User: The target is the endoribonuclease HigB from Victivallis: MIESFKQKELEKFFLTGKGKIPQPVHRKRVEKILDLLDAATVPENMNFPGSGFHKLQPPTADRYAVSVSGNWRICFIFRNGNADQVEYIDYH

The starting nanobody is: EVQLVESGGGLVQPGGSLRLSCAASGRTDGRNPMGWYRQAPGKGRELVAGIFPVFGDTGYADSVKGRFTISRDNAKNTLYLQMNSLRPEDTAVYYCAFERYDYSGGYYGNYIYWGQGTLVTVSS

Predicted starting complex, target first:
């Protein structure tokens, strides 16, 4: 279950479907990824085809990233069956 | 490697239509994200439409939603952009883009491969 977001517009988008996200082309894909994350019980549930799922450094932070498209990622902390500090960001 | 060849650009009057094609060849598996970007003179490259086969979704920039339709013919490995109700503001070079998770320069990452572009001019 997603317990927190780093970004208020991303939270609004997840809860209502109406928040702005930086790349409108990604709306449906971001929705699908967040739905998977909310249903996830272990971080490995986010290792879908083409996701680029990986753990970020340092490993003790339990931070993970998946690719949306281009340089855009969804990053999150995953602990005790919950996702925290979810953010949608552009990696340059 | 992946090669992308765009075609179908041209000169069209406002309100007209064009269909862009992008033939993809090389290492493709039909699950890679693809899209259309455009770049007007003196401006940055803008993502206008995307197709994401893993979840089967498509998306559009607000400026083109309802007017443009992205589609893919998997048998021909060809991406299309149907552009209707064209406006002078749609004048740009249109680029096909293909995404793949690859190893390059010592790093794994999601890389974008580009075509050479096709010019669309919307003018009276």
């Amino acid at each position: 279950m997603i317990e927190s977001f780093k970004q208020k517009e991303l939270e609004k988008f997840f809860l209502t479907g109406k928040g702005k996200i930086p790349q409108p082309v990604h709306r449906k894909r971001v929705e699908k990824i967040l739905d998977l994350l909310d249903a996830a019980t272990v971080p490995e549930n986010m290792n879908f085809p083409g996701s680029g799922f990986h753990k970020l450094q340092p490993p003790t932070a339990d931070r993970y990233a998946v690719s949306v498209s281009g340089n855009w990622r969804i990053c999150f902390i995953f602990r005790n069956g919950n996702a925290d500090q979810v953010e949608y960001i552009d990696y340059h | 490697e992946v090669q992308l060849v765009e075609s179908g650009g041209g000169l069209v009057q406002p309100g007209g239509s064009l269909r862009l094609s992008c033939a993809a060849s090389g290492r493709t598996d039909g699950r890679n994200p693809m899209g259309w970007y455009r770049q007007a003179p003196g401006k940055g490259r803008e993502l206008v439409a995307g197709i994401f086969p893993v979840f089967g979704d498509t998306g559009y920039a607000d400026s083109v939603k309802g007017r443009f339709t992205i589609s893919r013919d998997n048998a021909k490995n060809t991406l299309y952009l149907q552009m209707n109700s064209l406006r002078p503001e749609d004048t740009a070079v249109y680029y096909c883009a293909f995404e793949r998770y690859d190893y390059s320069g010592g790093y794994y990452g999601n890389y974008i491969y580009w075509g050479q572009g096709t010019l669309v001019t919307v003018s009276s």

Where do they meet?

Reply: The site on HigB spans a basic helix from Pro24 to Lys32, a loop from Phe48 to His54, and the stretch from Ser67 to Arg73. The nanobody's CDR2 and framework face the helix, with CDR2 also reaching Phe48 and Pro49, while CDR3 lies against the target's Gly52, Ser69 and Gly70. Numbering is sequential along each chain, without an antibody scheme. All structures and outcomes here are model predictions rather than measurements.

User: Taking the starting design as the reference, what does Gly59→Asn + Tyr101→Phe do?

Reply: Predicted binding is greatly reduced. In the reference, binder Gly59 grazes target Val25, and binder Tyr101 rests on target Gly52. The variant has no reliable pose, so its contacts are unknown. Either the added bulk at 59 or the missing hydroxyl at 101 could be responsible.

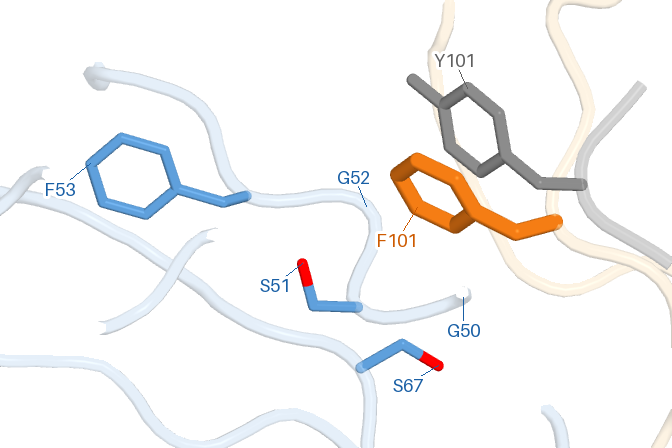
Tyr101→Phe overlaid on the reference pose near target Gly50, Gly52 and Ser67, with the old side chain gray, the new one orange and target residues blue. Only one of the repeated predictions is pictured each time, with dashes for its possible hydrogen bonds; the text follows the consensus of the predictions, so the two can differ.

User: What about Tyr108→Phe + Asn110→Gln?

Reply: Computed binding goes up, and this becomes the reference. In CDR3, Tyr108 has no steady contact, whereas Phe108 lies against target Gly52 and His54. Gln110 keeps the hydrogen bond to the target's Gly70 backbone and adds one to Arg73, plausibly through its longer reach. Elsewhere, binder Asp57 gains a salt bridge to target Lys32, while binder Phe52 loses touch with target Val25 and Ser69. Neither mutation can take the credit alone.

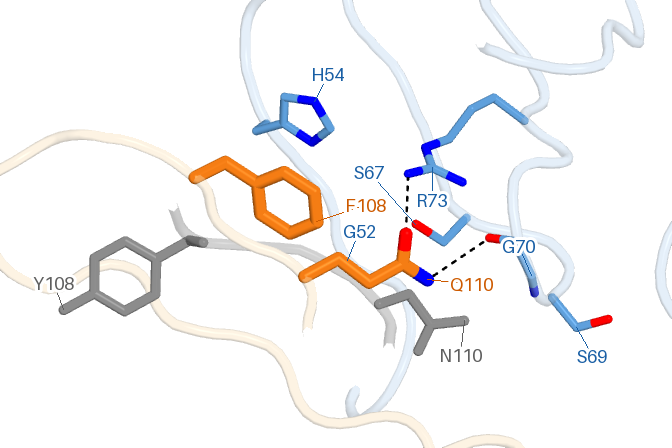
Tyr108→Phe and Asn110→Gln with target Gly52, His54, Gly70 and Arg73.

User: And Pro33→Ser + Gly59→Tyr + Phe108→Leu?

Reply: The predicted effect is strongly negative, with no dependable pose. The variant removes a rigid CDR1 proline near target Ser69, puts a large ring beside target Val25, and gives up the aromatic face against target Gly52 and His54. Any of these might unseat it.

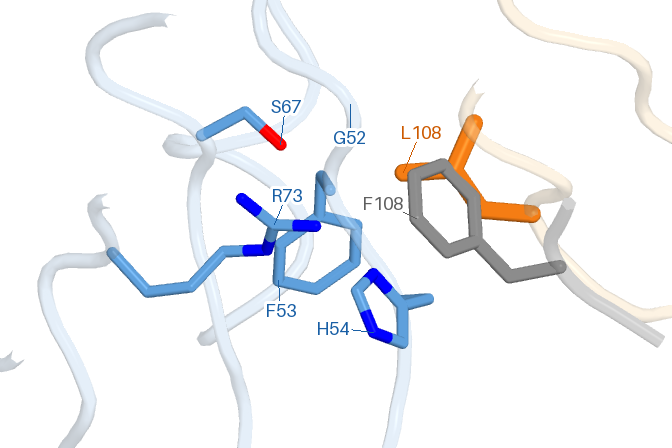
Phe108→Leu overlaid on the reference pose near target Gly52, His54 and Arg73.

User: How does Asp57→Gly + Phe108→Ala fare?

Reply: It is predicted to bind far more weakly, and its placement is uncertain. Binder Asp57 touches target Lys28, hydrogen-bonds to the Arg29 backbone and pairs with Lys32. Glycine offers no charge to that basic helix, and alanine can cover little of the target's His54, so both ends of the interface probably suffer.

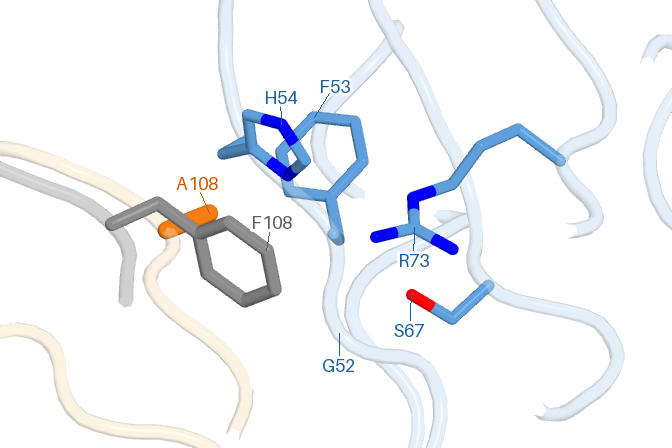
Phe108→Ala overlaid on the reference pose near target Gly52, His54 and Arg73.

User: What happens with Arg31→Lys + Pro33→Asp + Gly50→Thr?

Reply: Computed binding drops sharply, and no clear pose emerges. Binder Arg31 leans on target Pro49, while binder Pro33 and Gly50 only brush the target. Lysine keeps the charge, so the likelier problems are an acid or a branched side chain where small residues sit, though these contacts cannot settle it.

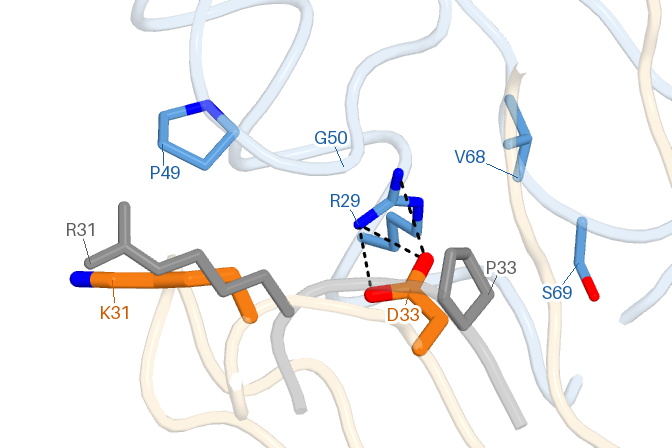
Pro33→Asp and Arg31→Lys with target Arg29, Pro49 and Ser69.

User: What is the result of Glu99→Asp + Tyr101→His?

Reply: Predicted binding is much reduced, without a trustworthy pose. In CDR3, Glu99 touches target Ser69 and hydrogen-bonds to the Gly70 backbone, while Tyr101 covers target Gly50, Gly52 and Ser67. Both replacements are shorter and may not span the same distances.

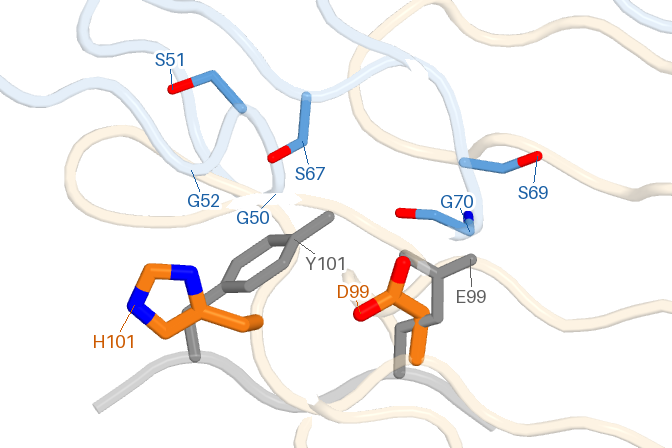
Glu99→Asp and Tyr101→His overlaid on the reference pose near target Gly52, Ser67, Ser69 and Gly70.

User: And Phe52→Leu + Glu99→Leu?

Reply: The variant is predicted to bind much more weakly and cannot be placed with confidence. Binder Phe52 lies against target Arg29, and leucine lacks the flat ring that suits an arginine. At binder position 99, leucine's side chain cannot hydrogen-bond to target Gly70. Either loss could matter.

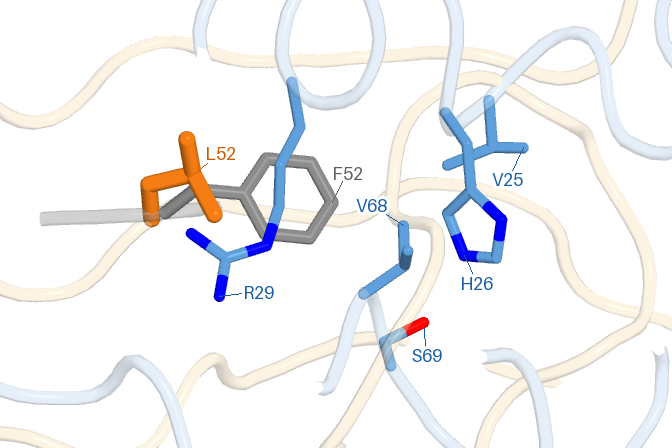
Phe52→Leu overlaid on the reference pose near target Val25, His26 and Arg29.

User: What does Gly50→Glu + Tyr103→Thr give?

Reply: Computed binding goes down steeply. Binder Glu50 gains a hydrogen bond to target Ser69, but in CDR3, Thr103 only skims the target's loop, losing the tyrosine's bond to the Phe53 backbone. Binder Phe55 also loses a backbone hydrogen bond to target Lys32. The new bond may not repay the cost of burying a charge.

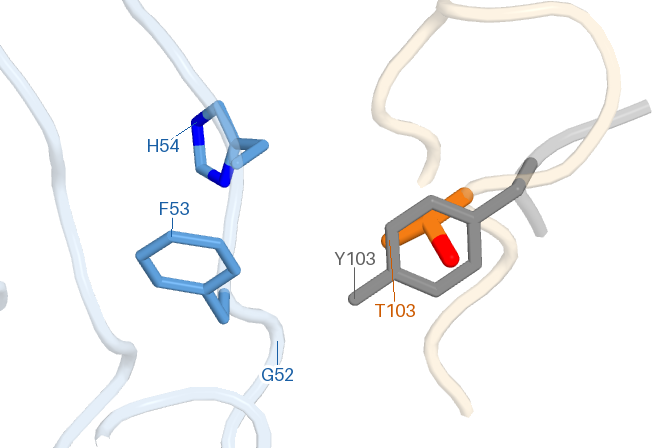
Tyr103→Thr with target Gly52, Phe53 and His54.

User: How about Phe55→Tyr + Gly59→Asp?

Reply: The predicted effect is large and negative, leaving no reliable pose. Binder Phe55, in CDR2, nestles against target Phe48 and Lys32, where a hydroxyl might not fit. Asp59 would also bring a charge beside the target's nonpolar Val25.

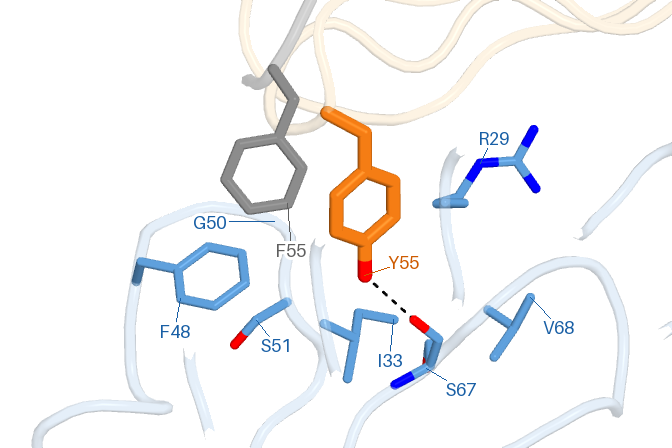
Phe55→Tyr with target Arg29, Ile33 and Phe48.

User: What follows from Pro33→Arg + Asp57→Asn + Ile112→Met?

Reply: Predicted binding is greatly reduced, and the pose is unresolved. Binder Asn57 cannot form the salt bridge to target Lys32, and Arg33 brings a bulky positive group near target Arg29. Methionine also replaces the CDR3 isoleucine resting on target Gly70. The charge changes look unfavorable, but none is isolated.

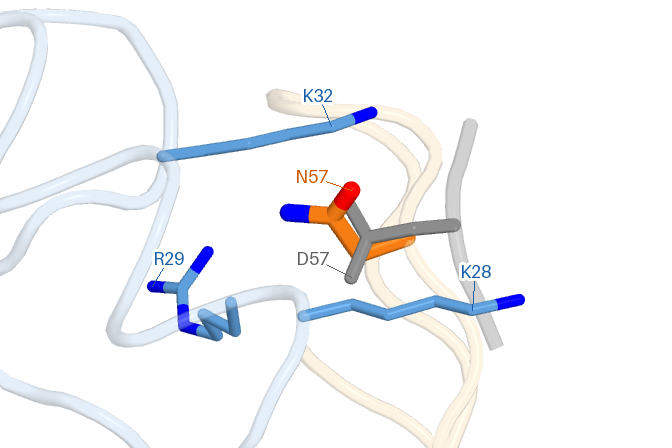
Asp57→Asn overlaid on the reference pose near target Lys28, Arg29 and Lys32.

User: And Arg31→Val + Asp57→Glu + Tyr103→Thr?

Reply: Predicted binding is improved, making this the new reference. Binder Val31 keeps the contact with target Pro49 while shedding a positive charge. Glu57 still lies against target Lys28 and Lys32, though without the aspartate's salt bridge or hydrogen bond, and Thr103 again gives up the bond to target Phe53. Meanwhile, binder Tyr101 gains target Ser51, and binder Phe108 gains target Arg73.

With polar bonds lost, the contacts explain the gain poorly; a less positive binder may suit this basic site. Thr103 is tolerated here, which casts suspicion on Glu50 in the earlier pairing.

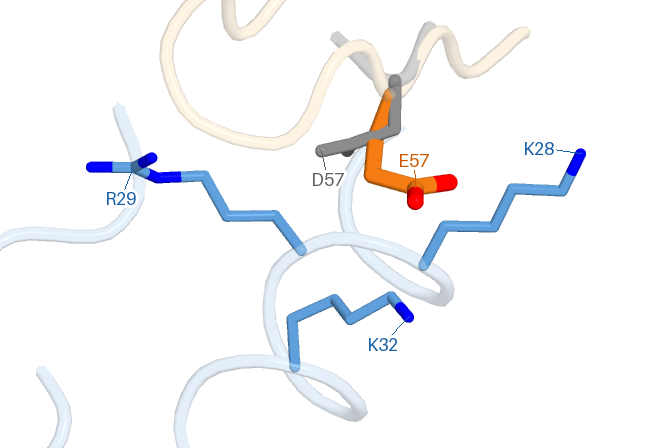
Asp57→Glu with target Lys28, Arg29 and Lys32.

User: What does Gly50→Asn + Glu99→Arg + Tyr101→Trp do?

Reply: Computed binding falls a long way, with no credible pose. All three binder residues grow. Arginine reverses the charge beside target Ser69 and Gly70, and tryptophan may be too broad for the tyrosine's place along target Gly50 to Gly52. Crowding is a reasonable guess.

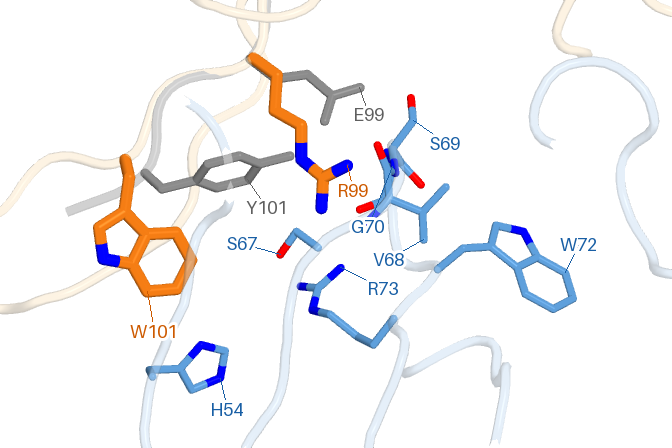
Glu99→Arg and Tyr101→Trp overlaid on the reference pose near target Ser67, Ser69, Gly70 and Arg73.

User: What about Pro33→Thr + Gly50→Lys?

Reply: It is predicted to bind far more weakly and finds no settled position. Binder Pro33 sits lightly against target Arg29, and binder Gly50 against target Val25. Threonine may loosen CDR1, while lysine adds length and positive charge facing an already basic helix.

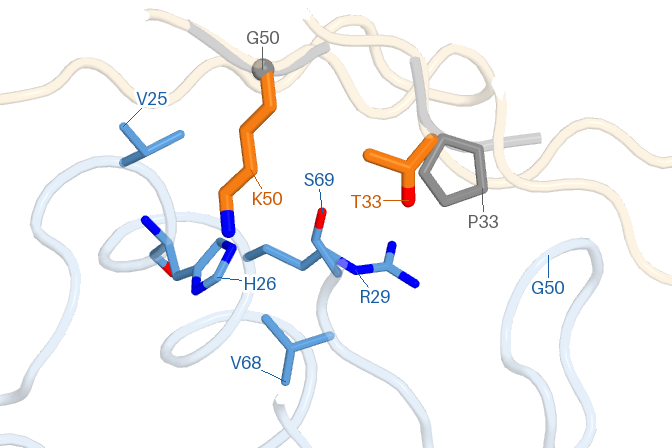
Pro33→Thr and Gly50→Lys overlaid on the reference pose near target Val25, Arg29 and Ser69.

User: And Gly50→Glu + Phe108→Ile?

Reply: The predicted effect is strongly negative. Binder Glu50 again hydrogen-bonds to target Ser69, and Ile108 retains the phenylalanine's partners, target Gly52, His54 and Arg73. However, binder Gln110 loses its bond to Arg73, and binder Tyr101 loses target Ser51. With charged and neutral replacements alike appearing in weaker variants, binder position 50 may simply lack room, although isoleucine could share the blame.

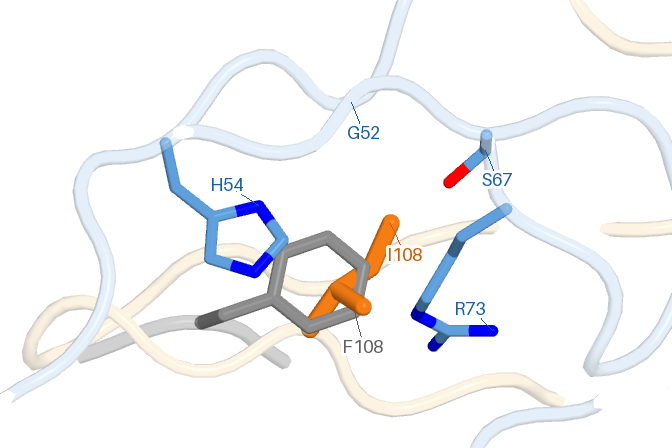
Phe108→Ile with target Gly52, His54 and Arg73.

User: How does Phe52→Ile + Phe108→Thr come out?

Reply: Predicted binding is heavily reduced, with no convincing pose. The binder loses one ring against target Arg29 and another against target Gly52, His54 and Arg73. Smaller, branched side chains probably cover these surfaces less well.

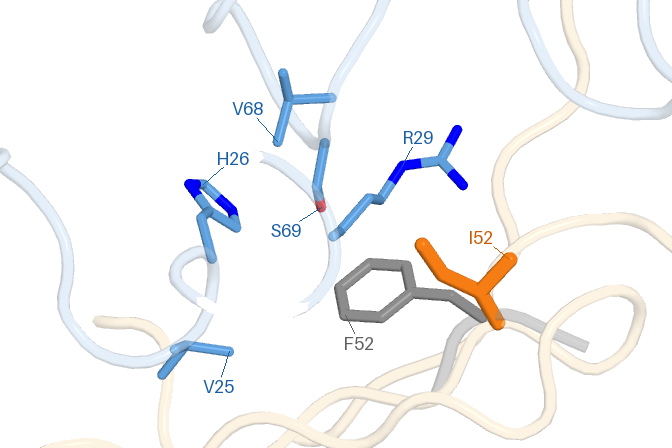
Phe52→Ile overlaid on the reference pose near target Val25, His26 and Arg29.

User: What happens with Val54→Ala + Gly56→Asp?

Reply: The variant is predicted to bind more tightly and becomes the reference. In CDR2, Val54 touches target Pro49, whereas Ala54 touches target Phe48. Asp56, like the glycine, has no steady contact. Binder Phe52 now reaches target Val25 and His26, and binder Ile112 regains target Gly70. The smaller alanine may let the loop settle closer, or the added acid may complement the basic site from a distance.

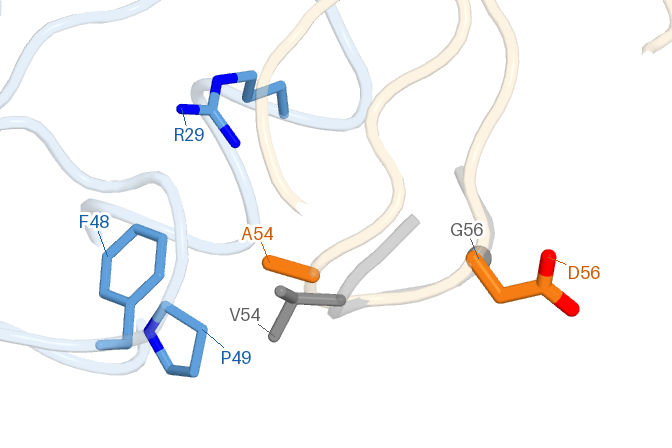
Val54→Ala and Gly56→Asp with target Arg29, Phe48 and Pro49.

User: And Pro33→Thr + Gly59→Pro?

Reply: Computed binding goes down sharply, and the pose is uncertain. Binder Pro33 now rests on target Ser69, a fit threonine may not reproduce. Proline at binder position 59, beside target Val25, restricts the backbone and could distort the end of CDR2.

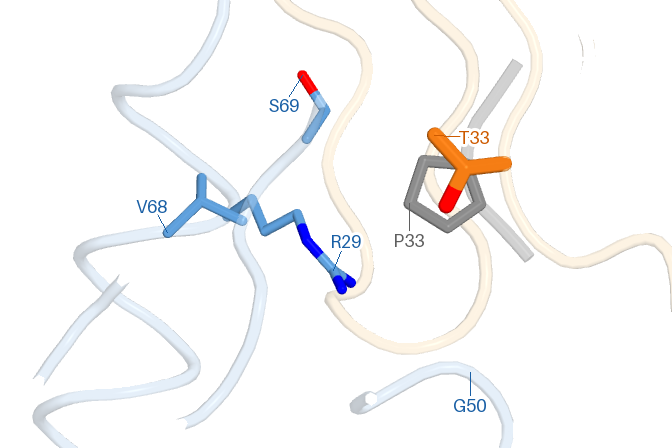
Pro33→Thr overlaid on the reference pose near target Arg29, Val68 and Ser69.

User: Which design is best overall, and what does this target want?

Reply: The best carries Arg31→Val + Val54→Ala + Gly56→Asp + Asp57→Glu + Tyr103→Thr + Tyr108→Phe + Asn110→Gln. It is predicted to bind far more tightly than the starting design, with a confidently modelled interface.

Its sequence is: EVQLVESGGGLVQPGGSLRLSCAASGRTDGVNPMGWYRQAPGKGRELVAGIFPAFDETGYADSVKGRFTISRDNAKNTLYLQMNSLRPEDTAVYYCAFERYDTSGGYFGQYIYWGQGTLVTVSS

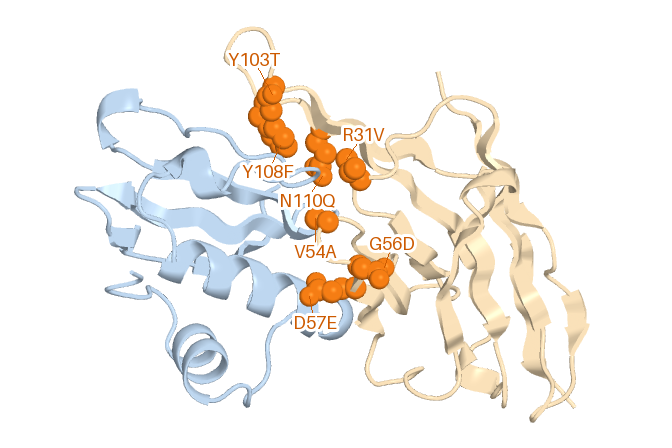
The final complex, with the target pale blue, the binder pale orange and side chains that differ from the start as orange spheres.

The predictions favor aromatic rings at four binder positions: Phe52 against target Val25, His26 and Arg29; Phe55 against Phe48 and Lys32; Tyr101 along Gly50 to Gly52 and Ser67; and Phe108 against Gly52 and His54. They favor acids facing the basic helix, with binder Glu57 beside target Lys28 and Lys32, and framework Asp62 paired with target Arg27. The long polar side chains of binder Glu99 and Gln110 hydrogen-bond to the target's Gly70 backbone. Nonpolar binder residues complete the fit: Val31 on target Pro49, Leu47 on Val25, Ala54 on Phe48 and Ile112 on Gly70.

Because mutations always come in groups, single-position preferences remain inferences. With that caution, the predictions favor keeping the binder's Pro33, Gly50 and Gly59, and avoiding added positive charge, loss of the acid at 57, a shorter or non-acidic residue at 99, or replacement of those four rings.